Swaps in a minibinder against a Fibrobacter MPN domain

The target is an MPN domain-containing protein from Fibrobacter.

Target sequence: MMAKYSKNIYEQMVLAAKKAYPNECCGILVGKKSEQSEIEVTEIREAENQFQGQKSVHFKIDPLYLYHVEQELDPRGLEIVGVYHSHPDCPAILSKEDEKYMLPGLEYVIMSVQNGEVVDVKSYKKAMPPLNSNN

Starting binder sequence: NKRSKARKKLFKLFKKAMRKIARRDEEGGEEEEEEEAQEAIEESSEAVKKALKSMPVESDFKGFEGDDESEERLRRTRGMFEILFNQLQMYIDQ

This is the structural model for those sequences.
Amino acid sequence: MMAKYSKNIYEQMVLAAKKAYPNECCGILVGKKSEQSEIEVTEIREAENQFQGQKSVHFKIDPLYLYHVEQELDPRGLEIVGVYHSHPDCPAILSKEDEKYMLPGLEYVIMSVQNGEVVDVKSYKKAMPPLNSNN
Amino acid sequence: NKRSKARKKLFKLFKKAMRKIARRDEEGGEEEEEEEAQEAIEESSEAVKKALKSMPVESDFKGFEGDDESEERLRRTRGMFEILFNQLQMYIDQ
């Protein structure tokens, strides 16, 4: 369900991916979560992806940077709700290893960039456990 | 205030784990140092979870009505530390 992003947010992510090509880009999705765990994205923040290579989708950003961003967001009633990054010349596909580090309740956006153009945008979300699966 | 001091204490616990990872990297990532870093992450994560569970929530503490802001801020704090520890785990696994 990719229609949840405003045109402005979508275009910002795409621009970041195109500008970084042939290198990867990554960044943080900022917004609010509803009581039904719906996510509204209101801002993005560029970040340096400290993961080397293009092996998988990872939210690997300097923890100090993340802490400082959250300190700015909290008084505004905002939070980190997801991550985006690009795959230069690679498909926008998650592996089983990528799922290992996904947190429930966050959106993970992958943009495939080929020859300087974004050719695919996929959004992934790890399912929240059912209420009766406390094991 | 009390909440600001509690968040600083929680972040100190997180930074302890970061320092162990930094030492592992400086010393070449030997098998024993990887185990110490993993243990530090788990210890700090448990300490933070325990501290967050015992942190007062005004709506639960005093029968406040309509103080959803305090519970929402606590929820966001828990979420932030889940993200931070998830990032540390990725550093160790590399």

All structures and binding effects here are model predictions, and none is an experimental finding.

1. Q: Would the binder swaps Arg76Lys + Ile83Leu + Tyr91Ala, all in helix 3, disrupt binding to the target? A: No, they are predicted to enhance it, and this candidate becomes the parent sequence for further swaps. Leu83 trades target Phe59 and Leu106 for Leu66, while staying against target Ile80 and Leu103. Lys76 still touches target Glu79 but gives up arginine's bonds to Asp74, which gains a salt bridge from binder Arg7. Ala91 loses a hydrogen bond to target Gln50. Leucine may fit the hydrophobic patch better, but no swap can take sole credit.

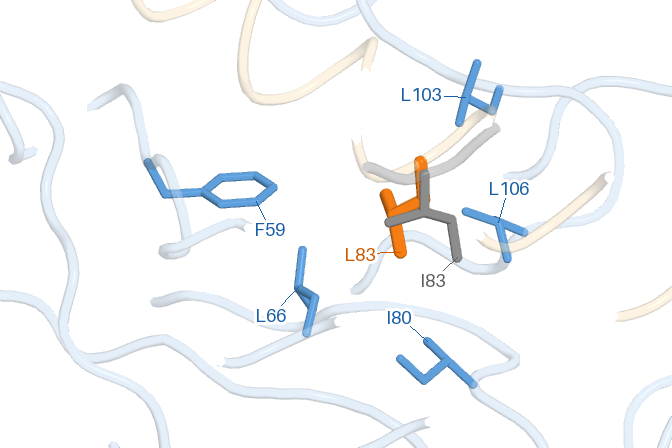
Ile83Leu beside target Phe59, Leu66, Ile80, Leu103 and Leu106, with the old side chain gray, the new one orange and target residues blue. Only one of the repeated predictions is pictured each time, with dashes for its possible hydrogen bonds; the discussion ignores those that don't recur across predictions.

2. Q: How would you characterise the impact of Gly79Thr on the bound state? A: The modelled bound state is stabilised, and the swap is carried forward. Gly79, in helix 3, has no lasting contact, whereas threonine rests against target Leu106. Binder Arg7 and Phe11 also gain contacts along the target helix running through Pro63, Tyr67 and Gln71, although a few contacts near binder positions 87 to 91 go. Threonine probably helps by covering a hydrophobic side chain that glycine cannot reach.

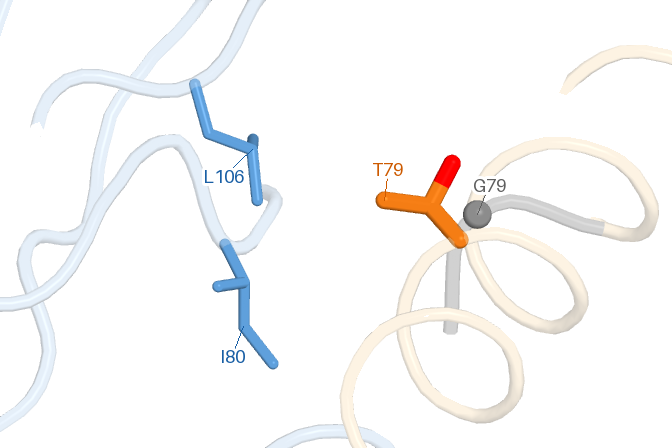
Gly79Thr with target Ile80 and Leu106.

3. Q: True or false: with Arg3Asp + Thr79Ile + Gln87Tyr + Gln89Met, the binder no longer binds as well as the parent sequence. A: True, it is predicted to bind far less well. Arg3, in helix 1, forms salt bridges with target Glu70 and Asp74, and aspartate, sharing their charge, loses both. Tyr87 only grazes the target where glutamine hydrogen-bonds to the backbone of Ile61. Ile79 still meets target Leu106, and Met89 loses only a faint contact, so the lost polar bonds are the likelier cause.

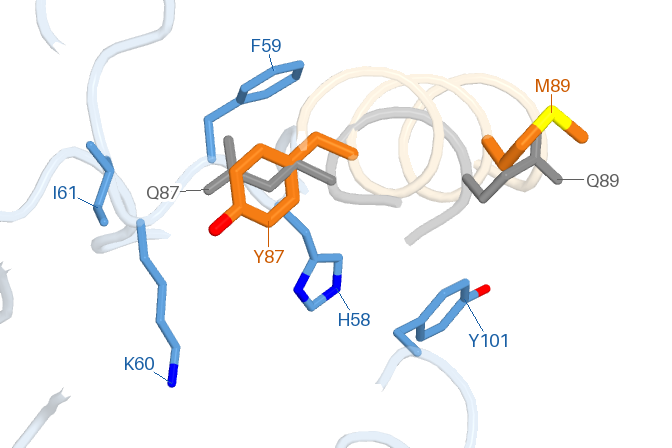
Gln87Tyr + Gln89Met near target His58, Phe59, Lys60, Ile61 and Tyr101.

4. Q: Could you let me know whether Phe11Leu + Phe14Met + Met80Val is likely to hurt the interaction? A: Yes, it is expected to hurt badly. Met80, in helix 3, lies against target Leu66, Tyr67, Glu70 and Ile80, but valine reaches only Glu70. In helix 1, Leu11 keeps target Tyr67 and loses Pro63 and Leu64. Met14 touches both of those, apparently without making up the loss. The smaller side chains at 11 and 80 seem to leave this hydrophobic surface underfilled.

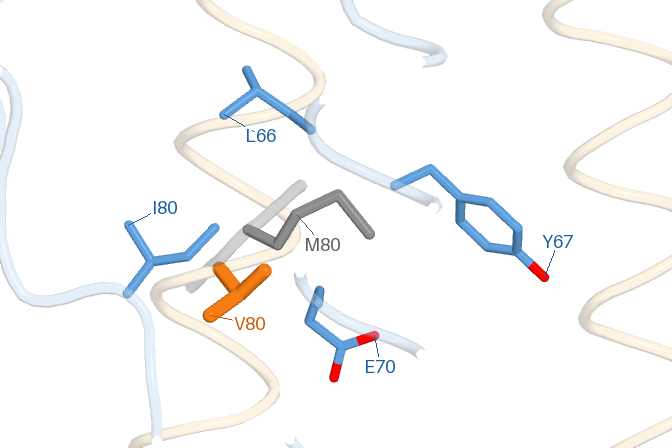
Met80Val with target Leu66, Tyr67, Glu70 and Ile80.

5. Q: Would Arg3Gln + Phe11Gln + Phe14Trp + Thr79Ile disrupt binding? A: Yes, predicted binding is severely disrupted. No reliable bound arrangement emerges, so only the old contacts offer clues. Gln3 lacks the charge that pairs with target Glu70 and Asp74, and Gln11 is a polar replacement for a ring covering target Pro63, Leu64 and Tyr67. Either could matter, as could the added bulk at 14 and 79.

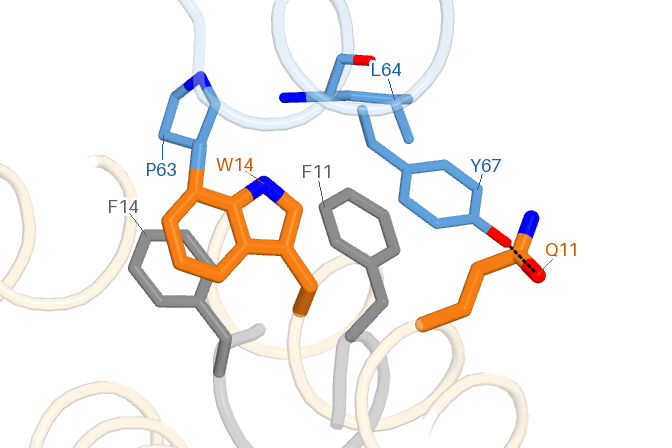
Phe11Gln + Phe14Trp near target Pro63, Leu64 and Tyr67.

6. Q: What does Thr79Arg + Phe81Gln + Glu82Pro + Leu83Asn do to the bound state? A: It is strongly destabilised in the prediction, with no dependable placement of the binder. In the parent sequence, this stretch covers target Leu66, Tyr67, Leu103 and Leu106. Charged or polar groups probably suit those side chains poorly, and proline, lacking a backbone NH, may also break helix 3.

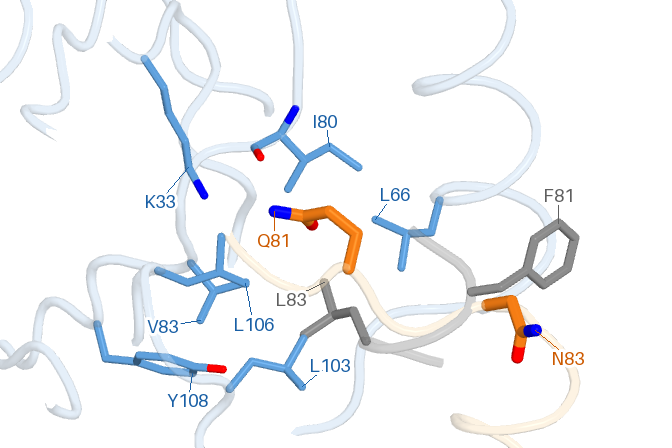
Leu83Asn + Phe81Gln, overlaid on the earlier design's pose, near target Leu66, Ile80, Val83, Leu103 and Leu106.

7. Q: True or false: with Gln87His alone, the binder falls behind the parent sequence. A: True, its computed binding is far poorer. Histidine touches target Ile61 and Leu66 but lacks glutamine's hydrogen bond to the Ile61 backbone. Over in helix 1, Arg7 and Phe11 lose some packing too. With these neighbours, the rigid ring may be unable to line up with the backbone of the target's loop.

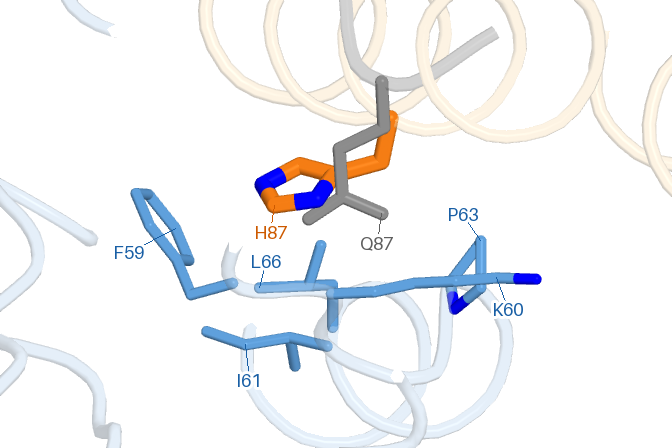
Gln87His with target Phe59, Lys60, Ile61, Pro63 and Leu66.

8. Q: Is Arg3Ala + Lys76Glu + Gln89Glu + Asp93Glu likely to hurt the interaction? A: Yes, the predicted harm is large, and the binder's position becomes uncertain. Ala3 cannot form salt bridges with target Glu70 and Asp74, while Glu76 would put a negative charge beside target Glu79. Glu93 keeps its charge but may be too long for aspartate's bonds to target Lys100 and Tyr101. A poorer match to the target's acidic patch is a plausible explanation.

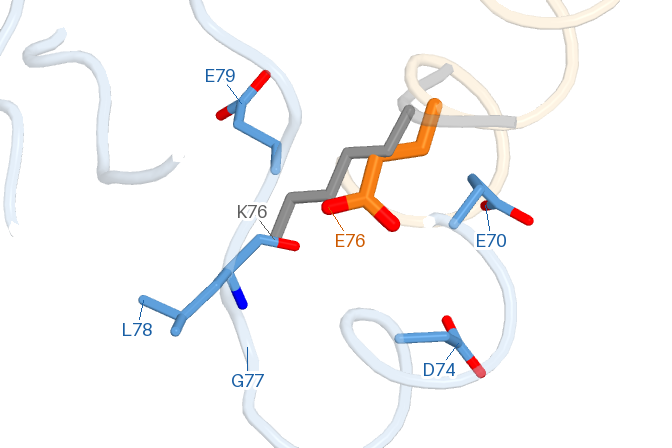
Lys76Glu, overlaid on the earlier design's pose, near target Glu70, Asp74 and Glu79.

9. Q: Would Arg7Glu + Phe11Leu + Met80Val + Glu82Ala disrupt binding? A: Yes, modelled binding suffers greatly. Arg7 pairs with target Glu70 and hydrogen-bonds to Tyr67 and Gln71, whereas glutamate holds none of them and is probably repelled. Leu11 and Val80 lose the same packing as in candidate 4, and binder Thr77 again loses its hydrogen bond to target Glu70. Ala82 still touches target Leu103.

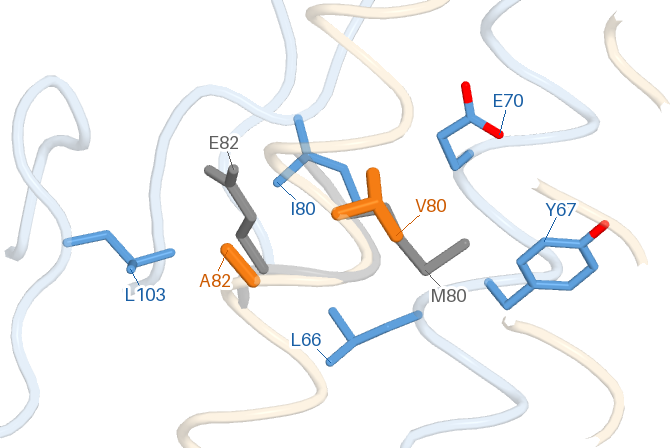
Met80Val + Glu82Ala with target Leu66, Tyr67, Glu70, Ile80 and Leu103.

10. Q: How does Glu72Lys + Met80Arg + Asp93Phe affect the bound state? A: The computed bound state is greatly destabilised, leaving no trustworthy pose. Lys72 could in principle relieve a repulsion with target Glu79. However, Arg80 brings a charge to methionine's largely hydrophobic site, and Phe93 can form neither the salt bridge to target Lys100 nor the hydrogen bond to Tyr101. Those costs may hide any benefit.

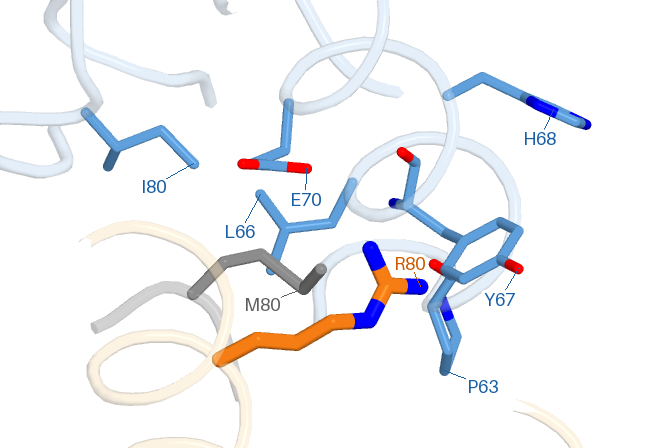
Met80Arg, overlaid on the earlier design's pose, near target Leu66, Tyr67, Glu70 and Ile80.

11. Q: True or false: with Arg7Lys + Lys8Ser + Phe14Lys + Gln94Met, the binder no longer matches the parent sequence. A: True, it is expected to bind much less well. The binder shifts, and Lys14 leaves phenylalanine's place on target Pro63 to bond with Glu70 and Gln71, formerly partners of Arg7. Lys7, Ser8 and Met94 make no lasting contact, and binder Phe11 slips off target Pro63 and Leu64. The new salt bridge seems a poor exchange for the original alignment of helix 1.

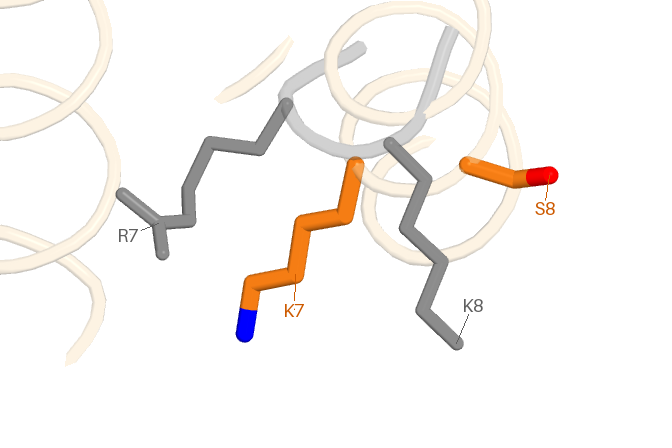
Arg7Lys + Lys8Ser, with the old binder overlaid on the new pose and no target residue near enough to draw.

12. Q: Could you tell me whether Arg73Asp + Leu83Ile + Gln89Arg is likely to hurt the interaction? A: Yes, it is predicted to do considerable harm. Asp73, in helix 3, replaces a salt bridge to target Asp74 with a meeting of like charges. Arg89 finds no partner, and binder Asp93 loses its bridge to target Lys100. Ile83 keeps all of leucine's partners, so the contacts point more to charge than to packing.

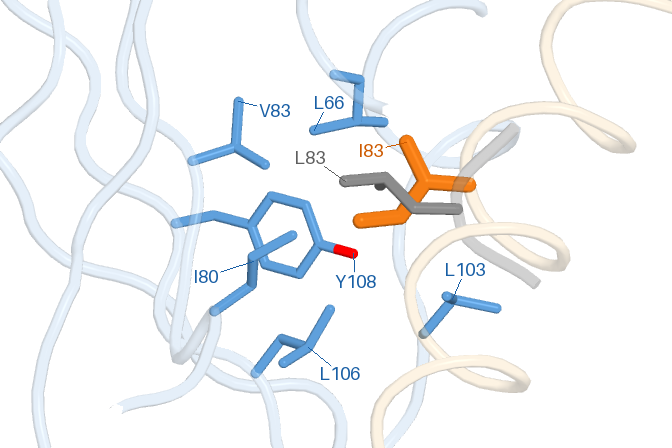
Leu83Ile with target Leu66, Ile80, Val83, Leu103 and Leu106.

13. Q: Would Phe11Leu + Ser54Glu + Arg73Lys + Gln87His disrupt binding? A: Yes, predicted binding falls sharply. Lys73 preserves the salt bridge to target Asp74, and position 54, in helix 2, stays clear of the target. Leu11 again loses target Pro63 and Leu64, and His87 again misses the Ile61 backbone bond, making these two the likelier causes.

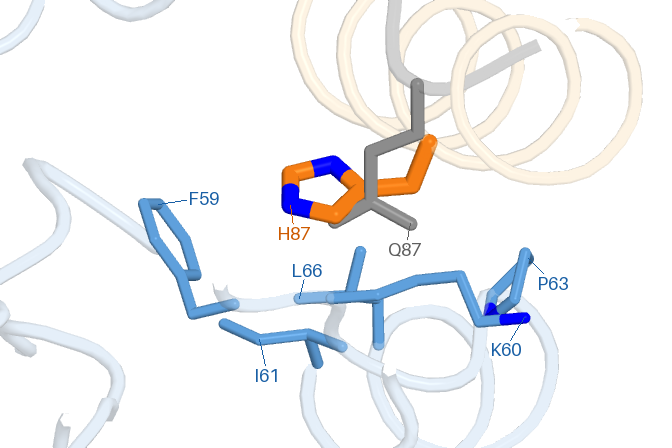
Gln87His near target Phe59, Lys60, Ile61, Pro63 and Leu66.

14. Q: How would you describe the effect of Arg7Tyr + Met18His + Glu82Arg + Leu83Phe on the bound state? A: It is heavily destabilised in the model, which settles on no convincing complex. Tyr7 cannot replace arginine's salt bridge to target Glu70, and Phe83 may be too bulky for the space among target Leu66, Leu103 and Leu106. The separate effects of the four swaps are unknown.

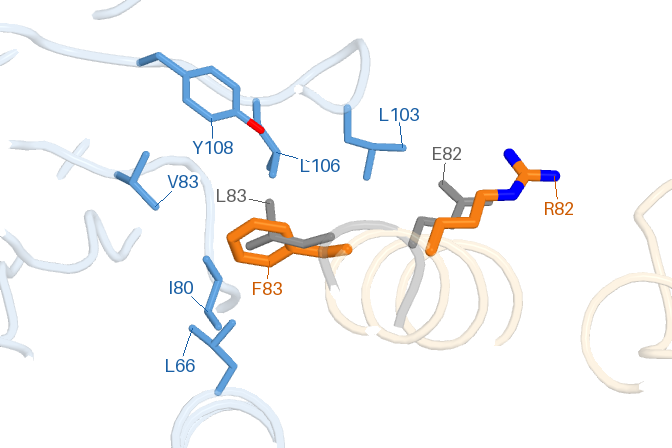
Leu83Phe + Glu82Arg, overlaid on the earlier design's pose, near target Leu66, Ile80, Val83, Leu103 and Leu106.

15. Q: True or false: with Leu84Ala + Asn86Thr + Gln87His + Met90Lys, the binder no longer binds as well as the parent sequence. A: False; it is predicted to bind better, and it becomes the new parent sequence. This time His87 hydrogen-bonds to the backbone of target Ile61 and nestles against Phe59 and Lys60. Lys90 adds a bond to the target Phe59 backbone. Ala84 retains target Pro63 and Leu66, while Thr86 keeps its packing but loses a bond to the target Tyr101 backbone. Since histidine alone fares badly, its new neighbours probably let it settle, perhaps because alanine frees space one helical turn away.

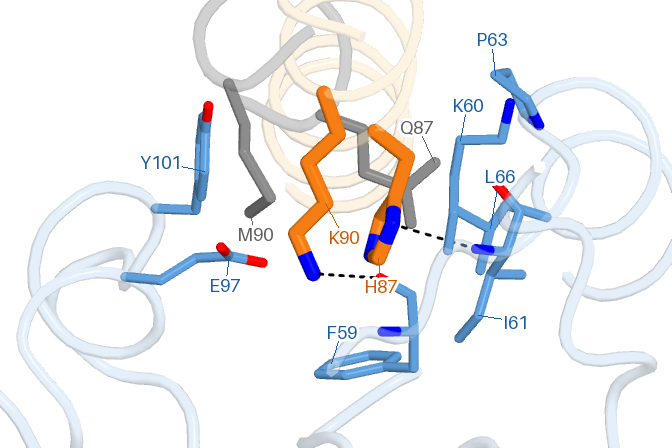
Gln87His + Met90Lys with target Phe59, Lys60, Ile61, Leu66 and Tyr101.

16. Q: Is Met80Arg + Thr86Ser + Gln89Leu likely to harm the interaction? A: Yes, severe harm is predicted, and the binder cannot be placed with confidence. Ser86 lacks a methyl group that may help threonine cover target Tyr101 and Leu103, and Leu89 replaces another Tyr101 contact. Arg80 is the main suspect, since it would again put a charge among target Leu66, Tyr67 and Ile80.

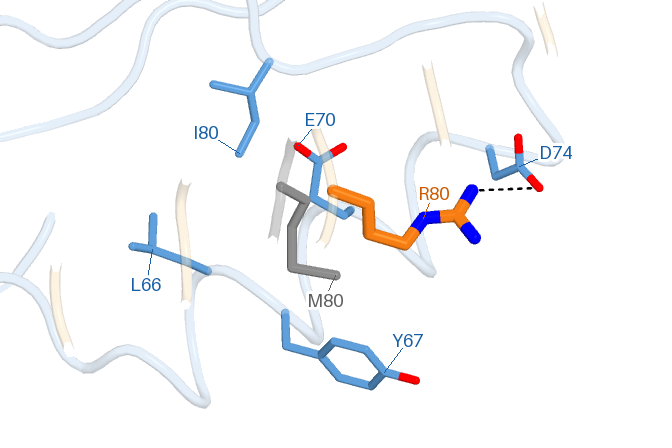
Met80Arg near target Leu66, Tyr67, Glu70, Asp74 and Ile80.

17. Q: Would Met18Phe + Phe81Thr + Gln94Lys disrupt binding? A: Yes, predicted binding is weaker, though not drastically. Phe18, in helix 1, keeps target Pro63 but loses Leu64, and Thr81 no longer reaches target Tyr67. At the binder's tail, Lys94 gains a salt bridge to target Glu97 but gives up hydrogen bonds to Gln52 and Lys60. One new charge pair apparently does not repay these losses.

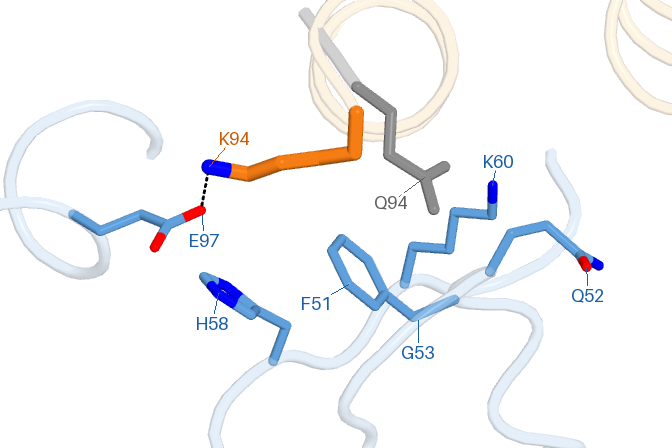
Gln94Lys with target Phe51, Gln52, Lys60 and Glu97.

18. Q: What is the impact of Met80Val + Glu82Ala + Gln94Asn on the bound state? A: The modelled bound state is strongly destabilised. Val80 touches target Leu66 and Glu70 but loses Tyr67 and Ile80. Asn94 keeps target Phe51 yet loses both of glutamine's hydrogen bonds. Position 82 only brushes the target either way, so insufficient reach at 80 and 94 is the likelier explanation.

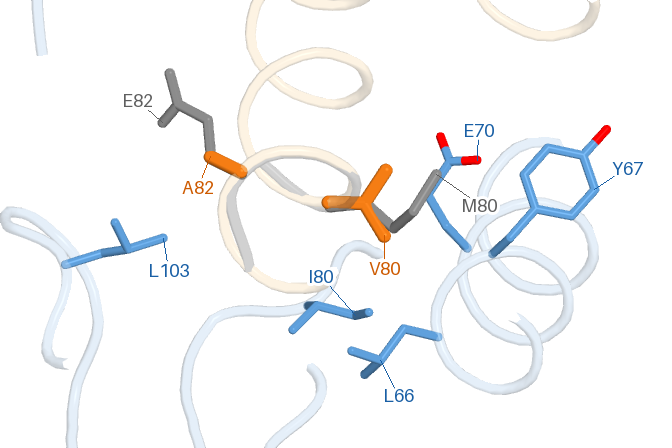
Met80Val + Glu82Ala near target Leu66, Tyr67, Glu70, Ile80 and Leu103.

The best design is candidate 15, which also carries the swaps from candidates 1 and 2. It is predicted to bind far better than the starting design, with a confidently modelled interface.

Final binder sequence: NKRSKARKKLFKLFKKAMRKIARRDEEGGEEEEEEEAQEAIEESSEAVKKALKSMPVESDFKGFEGDDESEERLRKTRTMFELAFTHLQKAIDQ

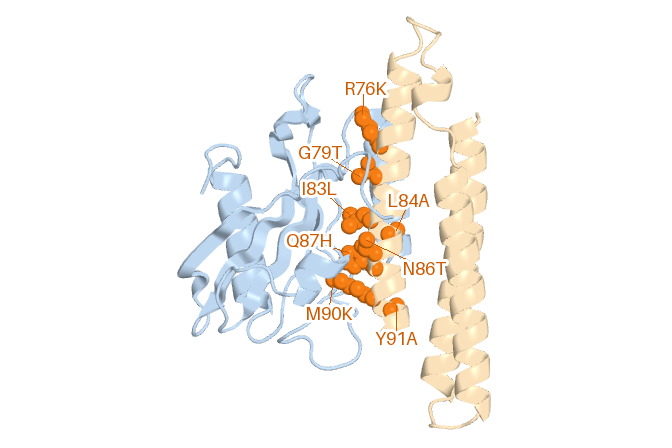
The whole final complex, with the target pale blue, the binder pale orange and side chains that differ from the start as orange spheres.

What does this target want from a binder? The predictions favor a well-filled hydrophobic centre: long, uncharged Met80 across target Leu66, Tyr67 and Ile80, Leu83 among target Leu66, Leu103 and Leu106, and Thr79 on target Leu106. Binder Phe11, Phe14, Met18 and Phe81 cover target Pro63, Leu64 and Tyr67.

On one flank, they favor positive side chains at binder positions 3, 7 and 73, facing target Glu70 and Asp74. On the other, they favor hydrogen bonds to the target's loop backbone from His87, Lys90 and Gln94, with Asp93 pairing with target Lys100. His87 is favored only in the company of Ala84, Thr86 and Lys90.

The predictions argue against shrinking binder positions 11 or 80, putting charged or polar groups at 80 or 83, placing proline in helix 3, and turning acidic side chains toward the target's acidic patch. Most of these lessons come from combined swaps, so they remain inferences; Gly79Thr is the only predicted gain traced to a single swap.